Target, a BFN domain-containing protein from Bacillota: MLRFNVKAITMDVEGNFSVLLTDENEKKVLPIVIGPLEAQNIAIPLQGIKPPRPLTPDLLKSAIEELGGKPEKVVITDLKDDTYYAEVHIKQGDKLIKLDSRPSDAIALAVRTDMPIYLNVRLAEFTYDMADLKFEDKNE

Starting nanobody, numbered sequentially rather than by an antibody scheme: QVQLQESGGGLVQAGGSLRLSCAASGNTDGISYMGWYRQAPGKEREFVAGILLRETFYADSVKGRFTISRDNAKNTVYLQMNSLKPEDTAVYYCAAFDYRDLAYYWGQGTQVTVSS

In silico complex, binder last:
């Protein structure tokens, strides 16, 4: 398991959003293409915005916690037919619950719960060097 | 339903400046993203600059020369274009994403021509 962090939301030249996950040294990056709604759900907590009403990821967090679950970690588990798969691991008493999830939804939950995000080591070959990315956030 | 009205395009000499505006009207409560795209003759449309919530994004080719800003009270986004180059010549389109509709809305485009 390789530890990764959410670095940023970016846009490509075609206008598609991606979430960038980086390793702890910020030398390797995994870009995951996501939709604009998914980008919004990740960007809100990253930008420190508190909506007046809970969004779906906020509701999901509350449901897990109110039912006695403790969010433990996110694992990006597989790449099949250009689609990334993820699991959300939740501890409930002595049980470990593993929920199948889109990476975008798992990441939106992770940034709200401070869960660590891991990449299965077999997916390391799909990472890029940070210097190879063409998209930048505003530095100012 | 959202309607976008672009303005501010025109002819300008290289090194000059131009300011584009895009006013959103209709049911604008769900707009979380607004951005500028451009298409030159014979090329595919490309991203120029955008705002998602509070965060701004720029294509590498315009970083440092263009600035996107937003007037929330007017539901208007601006693109300040400085140090214009002939390669900036294109039709510039405004786009908005409405998270309640799960839909993109597009303006009709405004021509920017930069002469050498």
């Amino acid at each position: 398991m390789l530890r990764f962090n959410v670095k940023a939301i970016t846009m490509d030249v075609e206008g598609n959003f991606s979430v960038l996950l980086t390793d702890e040294n910020e030398k390797k990056v995994l870009p995951i293409v996501i939709g604009p709604l998914e980008a919004q759900n990740i960007a809100i907590p990253l930008q420190g915005i508190k909506p007046p009403r809970p969004l779906t990821p906020d509701l999901l967090k509350s449901a897990i916690e109110e039912l006695g679950g403790k969010p433990e970690k996110v694992v990006i588990t597989d790449l099949k037919d250009d689609t990334y798969y993820a699991e959300v691991h939740i501890k409930q008493g002595d049980k470990l619950i593993k929920l199948d999830s889109r990476p975008s939804d798992a990441i939106a939950l992770a940034v709200r719960t401070d869960m660590p995000i891991y990449l299965n080591v077999r997916l390391a070959e799909f990472t890029y060097d940070m210097a190879d990315l063409k998209f930048e956030d505003k530095n100012e | 339903q959202v309607q976008l009205q672009e303005s501010g395009g025109g002819l300008v000499q290289a090194g000059g400046s131009l300011r584009l505006s895009c006013a959103a009207s209709g049911n604008t409560d769900g707009i979380s993203y607004m951005g500028w795209y451009r298409q030159a003759p014979g090329k595919e449309r490309e991203f120029v600059a955008g705002i998602l919530l509070r965060e701004t994004f720029y294509a590498d080719s315009v970083k440092g020369r263009f600035t996107i800003s937003r007037d929330n009270a007017k539901n208007t986004v601006y693109l300040q274009m400085n140090s214009l180059k002939p390669e900036d010549t294109a039709v510039y389109y405004c786009a908005a994403f409405d998270y309640r509709d799960l839909a993109y809305y597009w303006g009709q485009g405004t021509q920017v021509t930069v002469s050498s």

All structures and binding outcomes here are a model's predictions, computed rather than measured.

## Step 1: S32T and E55Q

What happens when the starting binder takes S32T in CDR1 and E55Q in CDR2?

Prediction: The pair is predicted to be helpful, and this design becomes the parent for the next swaps. Threonine keeps serine's hydrogen bond and packing with target Q40. Binder position 55 loses its negative charge and trades a hydrogen bond with target Q47 for one with the backbone of target I9. Elsewhere, binder F57 gains contact with target F17, while binder F47, L52 and Y99 lose links to target V13, Q47 and Q40, respectively. This step alone cannot credit either swap.

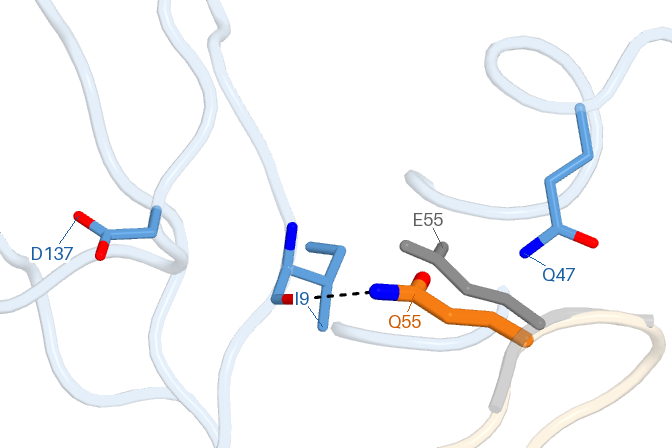
E55Q beside target I9, Q47 and D137, with the old side chain gray, the new one orange and target residues blue. Throughout, dashed lines are the polar contacts of just the one model drawn; only those that persist from model to model count as bonds in the text.

## Step 2: L53P and L102F

How does the parent fare with L53P in CDR2 and L102F in CDR3?

Prediction: It is far less likely to bind, by the model, so both swaps are dropped. Binder L53 rests against target A43, I44 and I49, whereas binder L102 only grazes target L37. The variant cannot be placed reliably, but proline may give up that hydrophobic packing and constrain the loop's backbone.

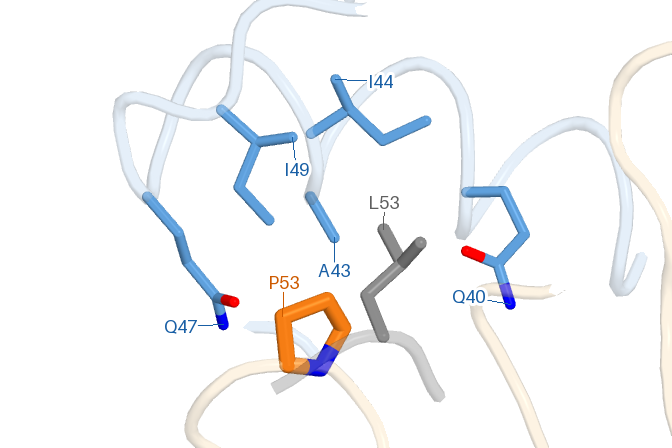
L53P beside target A43, I44 and I49.

## Step 3: L52I and Y104W

What do L52I in CDR2 and Y104W in CDR3 do together?

Prediction: They are predicted to be very harmful, and the parent stays. Binder L52 lies against target F17, A39 and Q40, and binder Y104 against target P36. No dependable complex emerges for the variant. Both swaps preserve chemical class, so shape may be the problem: isoleucine branches nearer the backbone, and tryptophan is bulkier.

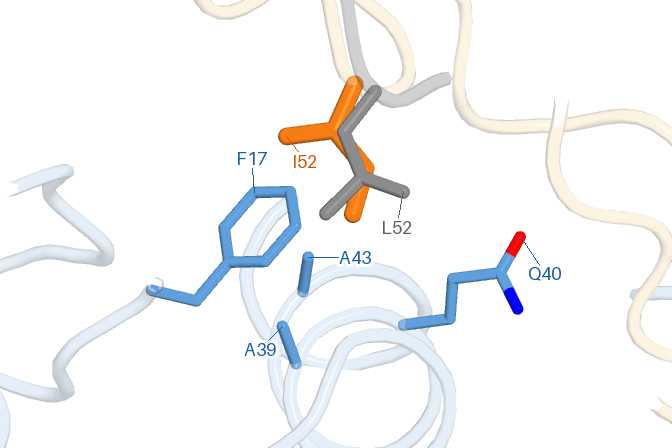
L52I near target F17, A39 and Q40.

## Step 4: L53W and F57W

What follows from placing two tryptophans in CDR2, L53W and F57W?

Prediction: Binding becomes much less likely, by the model, and neither is kept. In the parent, L53 meets target A43, I44 and I49, while F57 covers target I9, T10, M11 and F17. The larger rings may crowd these surfaces, though the variant's placement is too uncertain to show it.

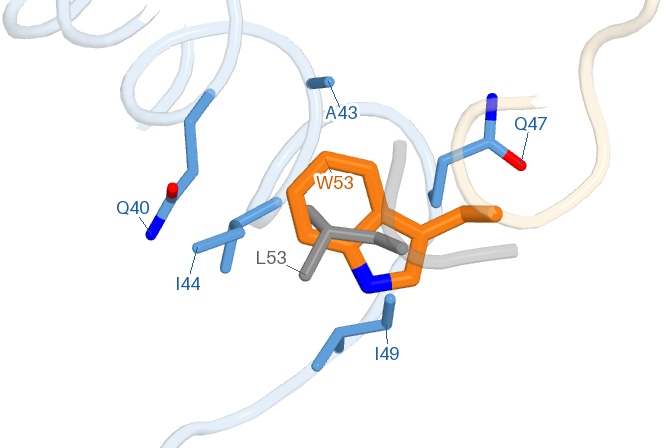
L53W alongside target A43, I44 and I49.

## Step 5: L102V and Y104V

How does CDR3 respond to L102V and Y104V?

Prediction: The model finds the pair very harmful, leaving the parent unchanged. Binder L102 has only a glancing contact with target L37, but binder Y104 sits against target P36. Aromatic rings often pack well on proline, and a short valine may not reach it. There is no trustworthy structure to confirm this.

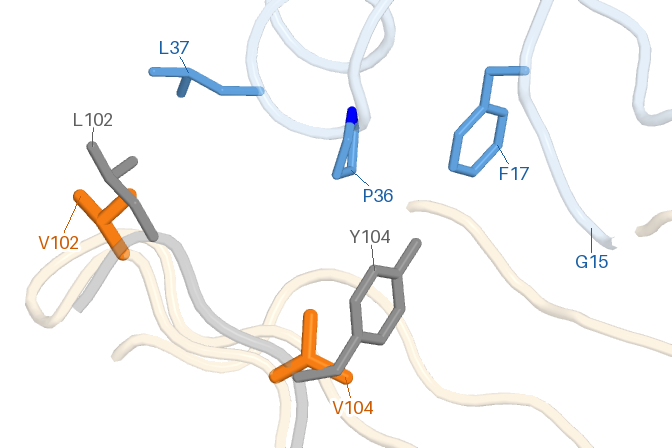
Y104V and L102V overlaid on the parent's pose, near target F17, P36 and L37.

## Step 6: F97L and L102F

What if CDR3's phenylalanine and leucine trade places through F97L and L102F?

Prediction: This design is less likely to bind, by the model, and is set aside. The ring of binder F97 contacts target P36 and L37 at the start of a helix. A ring at binder position 102, which only brushes target L37, may be no substitute, although the new contacts remain unresolved.

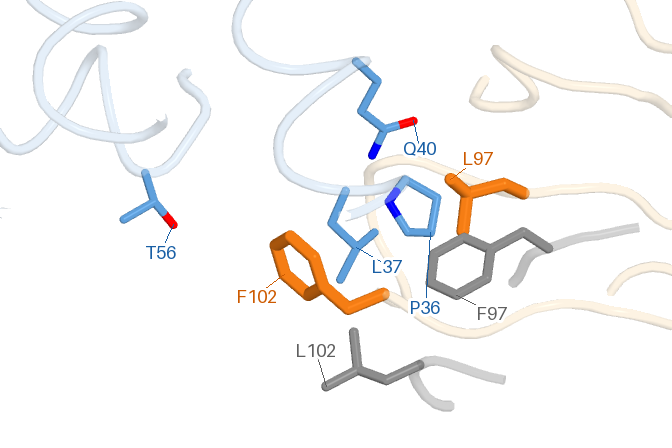
F97L and L102F with target P36, L37 and Q40.

## Step 7: L52V and F97Y

Where do L52V in CDR2 and F97Y in CDR3 leave the design?

Prediction: The swaps are predicted to be strongly harmful and are discarded. With no reliable fit for the variant, the reasons are tentative. Valine may fall short of target F17, A39 and Q40, which leucine reaches, while tyrosine adds a polar hydroxyl to a ring facing nonpolar target P36 and L37.

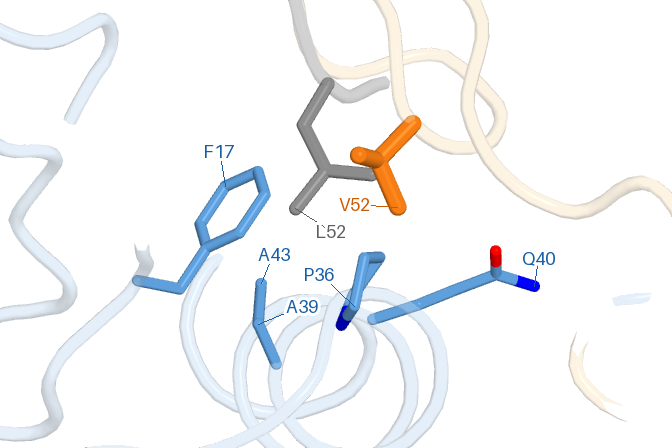
L52V beside target F17, A39 and Q40.

## Step 8: T32S and Q55M

What is the effect of T32S in CDR1 with Q55M in CDR2?

Prediction: The pair is predicted to be harmless but brings no clear gain, so the parent stays. Serine holds target Q40 as threonine does. Methionine replaces the hydrogen bond to the backbone of target I9 with packing against target I9 and Q47. This variant differs from the starting binder only at position 55, which suggests that replacing glutamate matters more in step 1 than adding threonine.

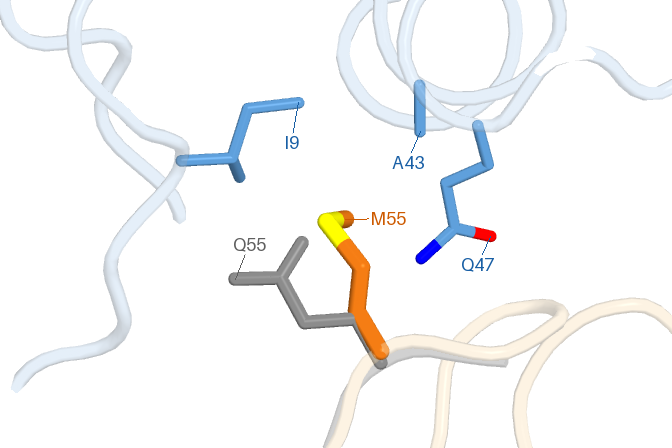
Q55M near target I9, A43 and Q47.

## Step 9: F57L and R100Y

How do F57L in CDR2 and R100Y in CDR3 affect the parent?

Prediction: The design is more likely to bind, by the model, and becomes the new parent. Binder L57 only skims target I9, T10 and F17, and neither residue at binder position 100 touches the target steadily. Binder L52 gains target I9 and A43 while losing A39, and binder F47 exchanges target G15 for V13. The smaller leucine may let its neighbours settle differently, but the contacts do not clearly explain the gain.

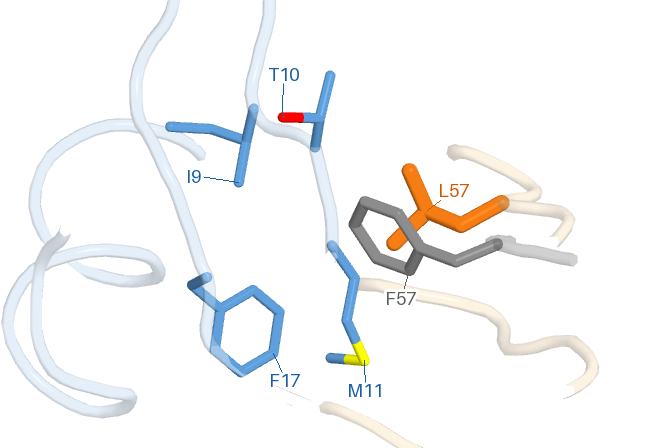
F57L with target I9, T10, M11 and F17.

## Step 10: R54T and L102A

What comes of shortening two side chains, with R54T in CDR2 and L102A in CDR3?

Prediction: The pair is predicted to be very helpful, and both swaps pass into the parent. Binder T54 keeps its own backbone hydrogen bond to target Q47 and bonds to that residue's side chain, whereas arginine bonds to its backbone and leans on target I49. Binder A102 hardly reaches target L37, and binder L52 loses target Q40. Shorter side chains may cost less to hold in place, though the two swaps' contributions cannot be separated.

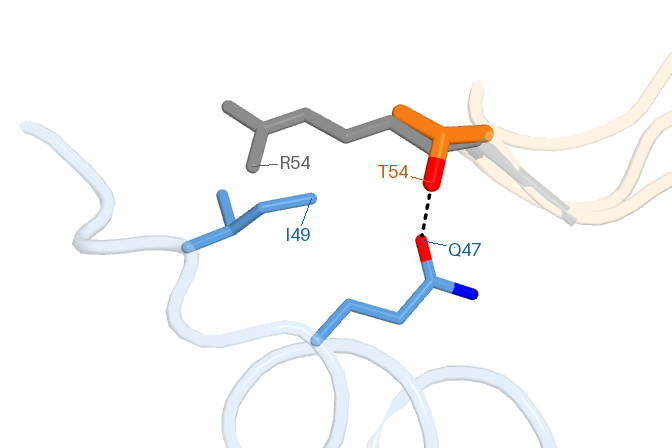
R54T beside target Q47 and I49.

## Step 11: Y33N and L53D

How does the binder take Y33N in CDR1 and L53D in CDR2?

Prediction: By the model, it is far less likely to bind, and the parent stands. Binder Y33 covers target M11 and F17, and binder L53 now meets target A43, I44, Q47 and I49. The variant has no clear binding position. A small amide and a charged carboxylate probably suit these largely hydrophobic patches poorly.

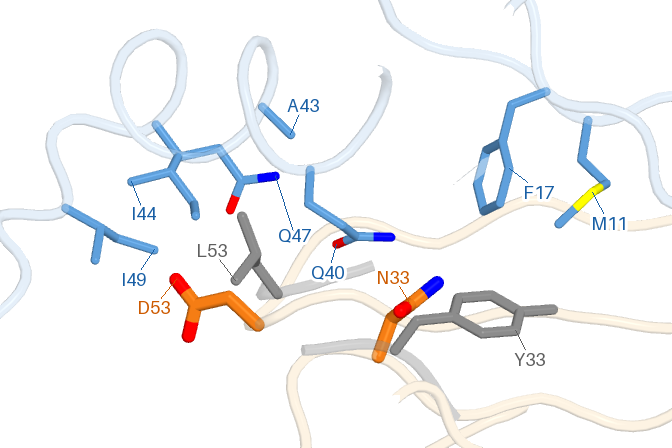
L53D and Y33N overlaid on the parent's pose, near target M11, F17, A43, I44 and I49.

## Step 12: L53F and Y104W

What happens with larger side chains from L53F in CDR2 and Y104W in CDR3?

Prediction: These are predicted to be very harmful and are not carried forward. Binder F53 keeps target A43, I44 and I49 and exchanges Q47 for Q40. Binder W104 reaches target F17 as well as P36. Meanwhile, binder L52 leaves target F17 for Q40, and binder T56 picks up target E140. Disturbed packing around target F17 may contribute, but the contacts do not account for so large a drop.

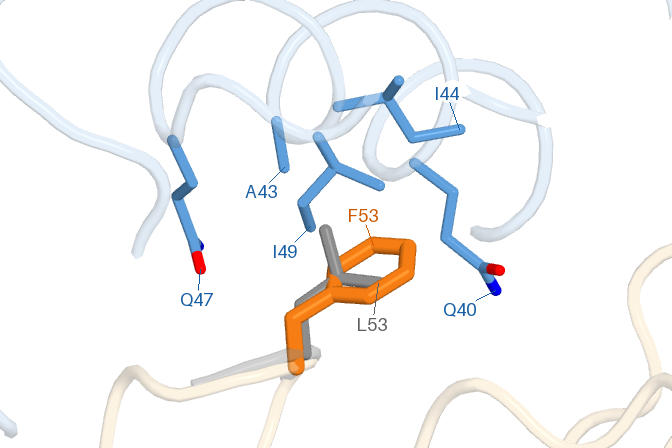
L53F among target Q40, A43, I44 and I49.

## Step 13: T32V and F97L

What does T32V in CDR1 do alongside F97L in CDR3?

Prediction: The model makes binding much less likely, so the parent is retained. Valine resembles threonine in shape but lacks the hydroxyl that bonds to target Q40. Leucine removes the flat ring lying against target P36, L37 and Q40. Either loss could matter, and the variant's own contacts are uncertain.

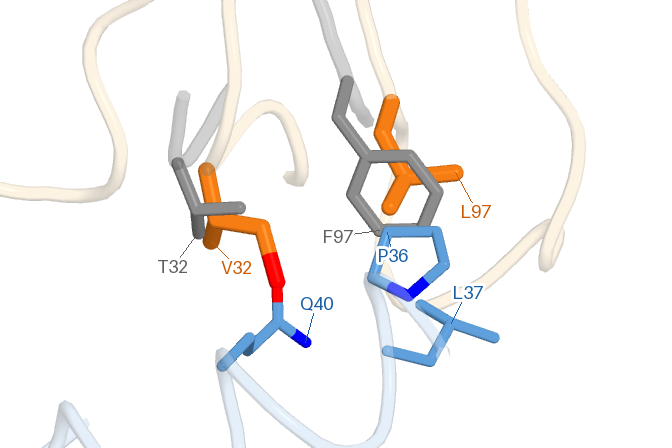
F97L and T32V beside target P36, L37 and Q40.

## Step 14: Y33V and Y104L

What if two tyrosines become aliphatic, through Y33V in CDR1 and Y104L in CDR3?

Prediction: A strongly harmful effect is predicted, and both tyrosines stay. Binder Y33 contacts target M11 and F17, and binder Y104 contacts target P36. The replacements yield no convincing complex, suggesting that hydrophobicity alone cannot replace a ring's breadth and reach at one or both sites.

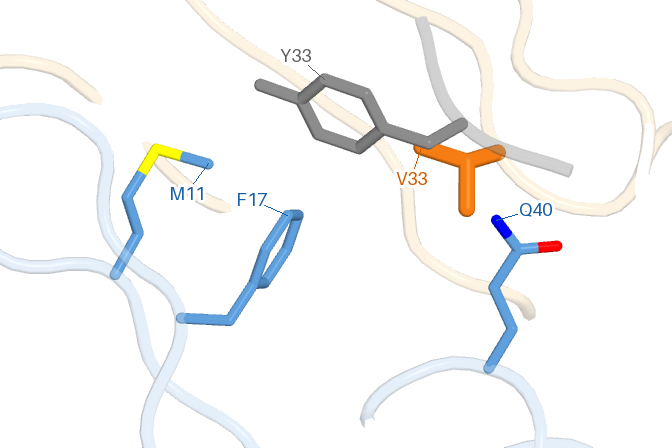
Y33V near target M11, F17 and Q40.

## Step 15: L52H and F97M

How do L52H in CDR2 and F97M in CDR3 compare with the parent?

Prediction: The variant is far less likely to bind, by the model, and is dropped. Binder L52 sits among target I9, F17 and A43, a nonpolar setting that may disfavor histidine. Flexible methionine may also cover target P36, L37 and Q40 less well than a rigid ring. The model cannot place the variant well enough to tell.

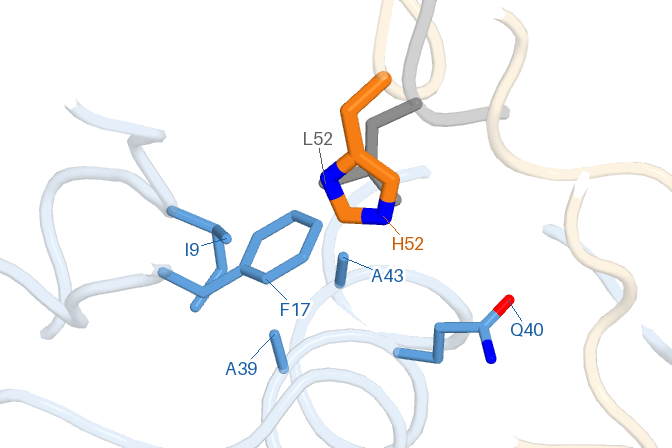
L52H among target I9, F17 and A43.

## Step 16: L52E and Y104N

What results from L52E in CDR2 with Y104N in CDR3?

Prediction: The combination is predicted to be very harmful, and the parent carries on. Glutamate would bring a charge between target I9, F17 and A43, while asparagine would remove the ring against target P36. Both plausibly weaken hydrophobic packing, though no settled arrangement is available to inspect.

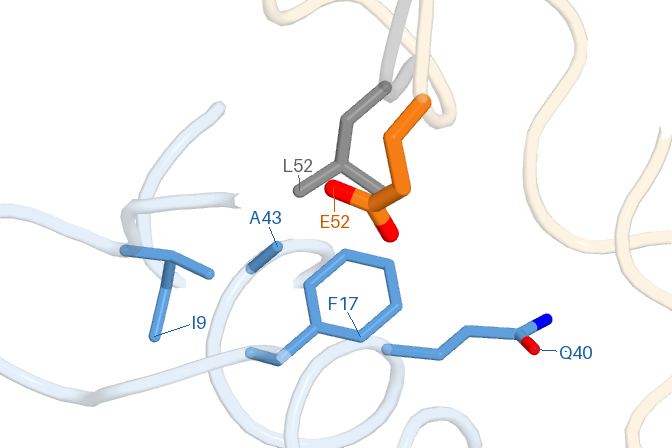
L52E beside target I9, F17 and A43.

## Step 17: F97Y and Y99T

What do the CDR3 swaps F97Y and Y99T bring?

Prediction: Binding is much less likely, by the model, so neither is adopted. In this parent, Y99 spreads across target L37, Q40, N41, I44 and L55 and hydrogen-bonds to N41. Threonine reaches only target Q40, where it packs and forms a hydrogen bond. Binder Y97 retains target P36 and L37 but loses Q40, and binder F47 loses its packing on target V13. The shrunken footprint at position 99 is a plausible cause, but F97Y may share responsibility.

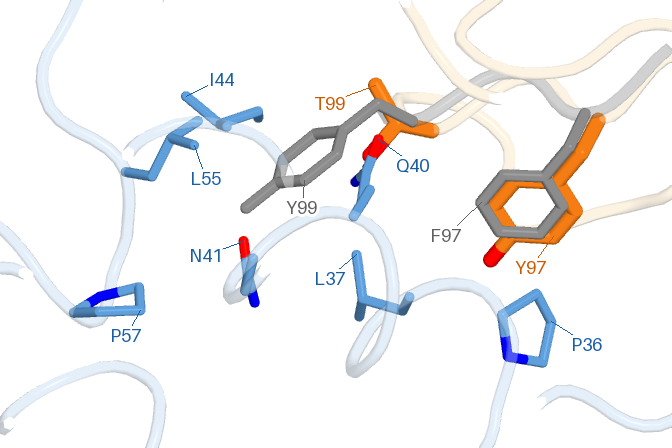
Y99T and F97Y with target P36, L37, Q40, N41, I44 and L55.

## Step 18: Y33T and L52R

How does the parent respond to Y33T in CDR1 and L52R in CDR2?

Prediction: Together they are predicted to be highly harmful, and the parent is kept. Threonine probably cannot span target M11 and F17 as tyrosine does, and arginine would push a long, charged side chain toward target I9, F17 and A43. How the variant would sit remains unclear.

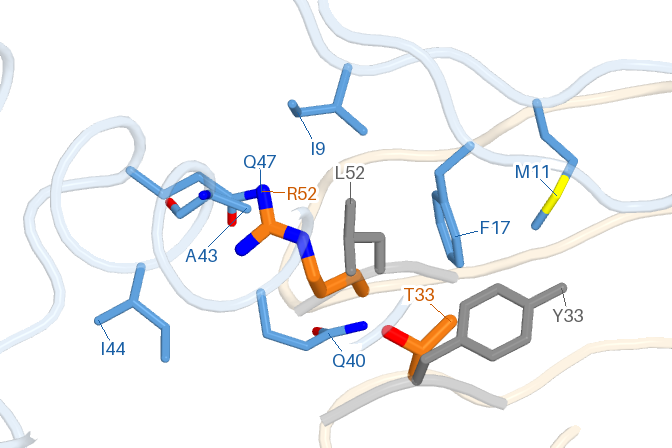
L52R and Y33T overlaid on the parent's pose, near target I9, M11, F17 and A43.

## What this target wants

The best design overall comes from step 10: QVQLQESGGGLVQAGGSLRLSCAASGNTDGITYMGWYRQAPGKEREFVAGILLTQTLYADSVKGRFTISRDNAKNTVYLQMNSLKPEDTAVYYCAAFDYYDAAYYWGQGTQVTVSS

It carries S32T, R54T, E55Q, F57L, R100Y and L102A. By the model, it is far more likely to bind than the starting nanobody, and its interface is predicted with confidence.

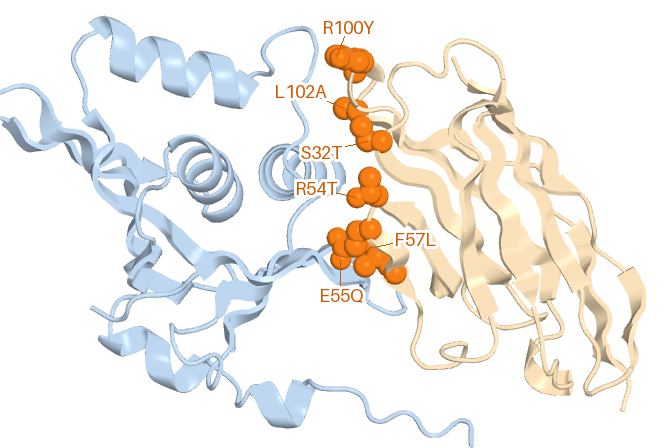
The whole final complex, with the target pale blue, the binder pale orange and side chains that differ from the start as orange spheres.

The predictions favor leucines at binder positions 52 and 53, the first against target I9, F17 and A43 and the second against target A43, I44, Q47 and I49. They also favor keeping the binder's aromatic rings: Y33 on target M11 and F17, F97 on target P36, L37 and Q40, Y104 on target P36, and Y99 along the target helix from L37 to I44. Binder framework residue F47, never swapped, adds packing on target M11 and V13.

Around this core, the model favors uncharged side chains. Binder T32, T54 and Q55 hydrogen-bond to target Q40, Q47 and the I9 backbone, respectively, and serine at 32 with methionine at 55 does about as well where tried. Binder positions 57 and 102 accept the smaller leucine and alanine.

The predictions argue against adding charge or polarity at binder positions 52 and 53, reshaping those leucines, or replacing the rings at 33, 97, 99 and 104, even with related residues. Because these swaps all come in pairs, the evidence for preserving the core as a whole is firmer than that for any single position.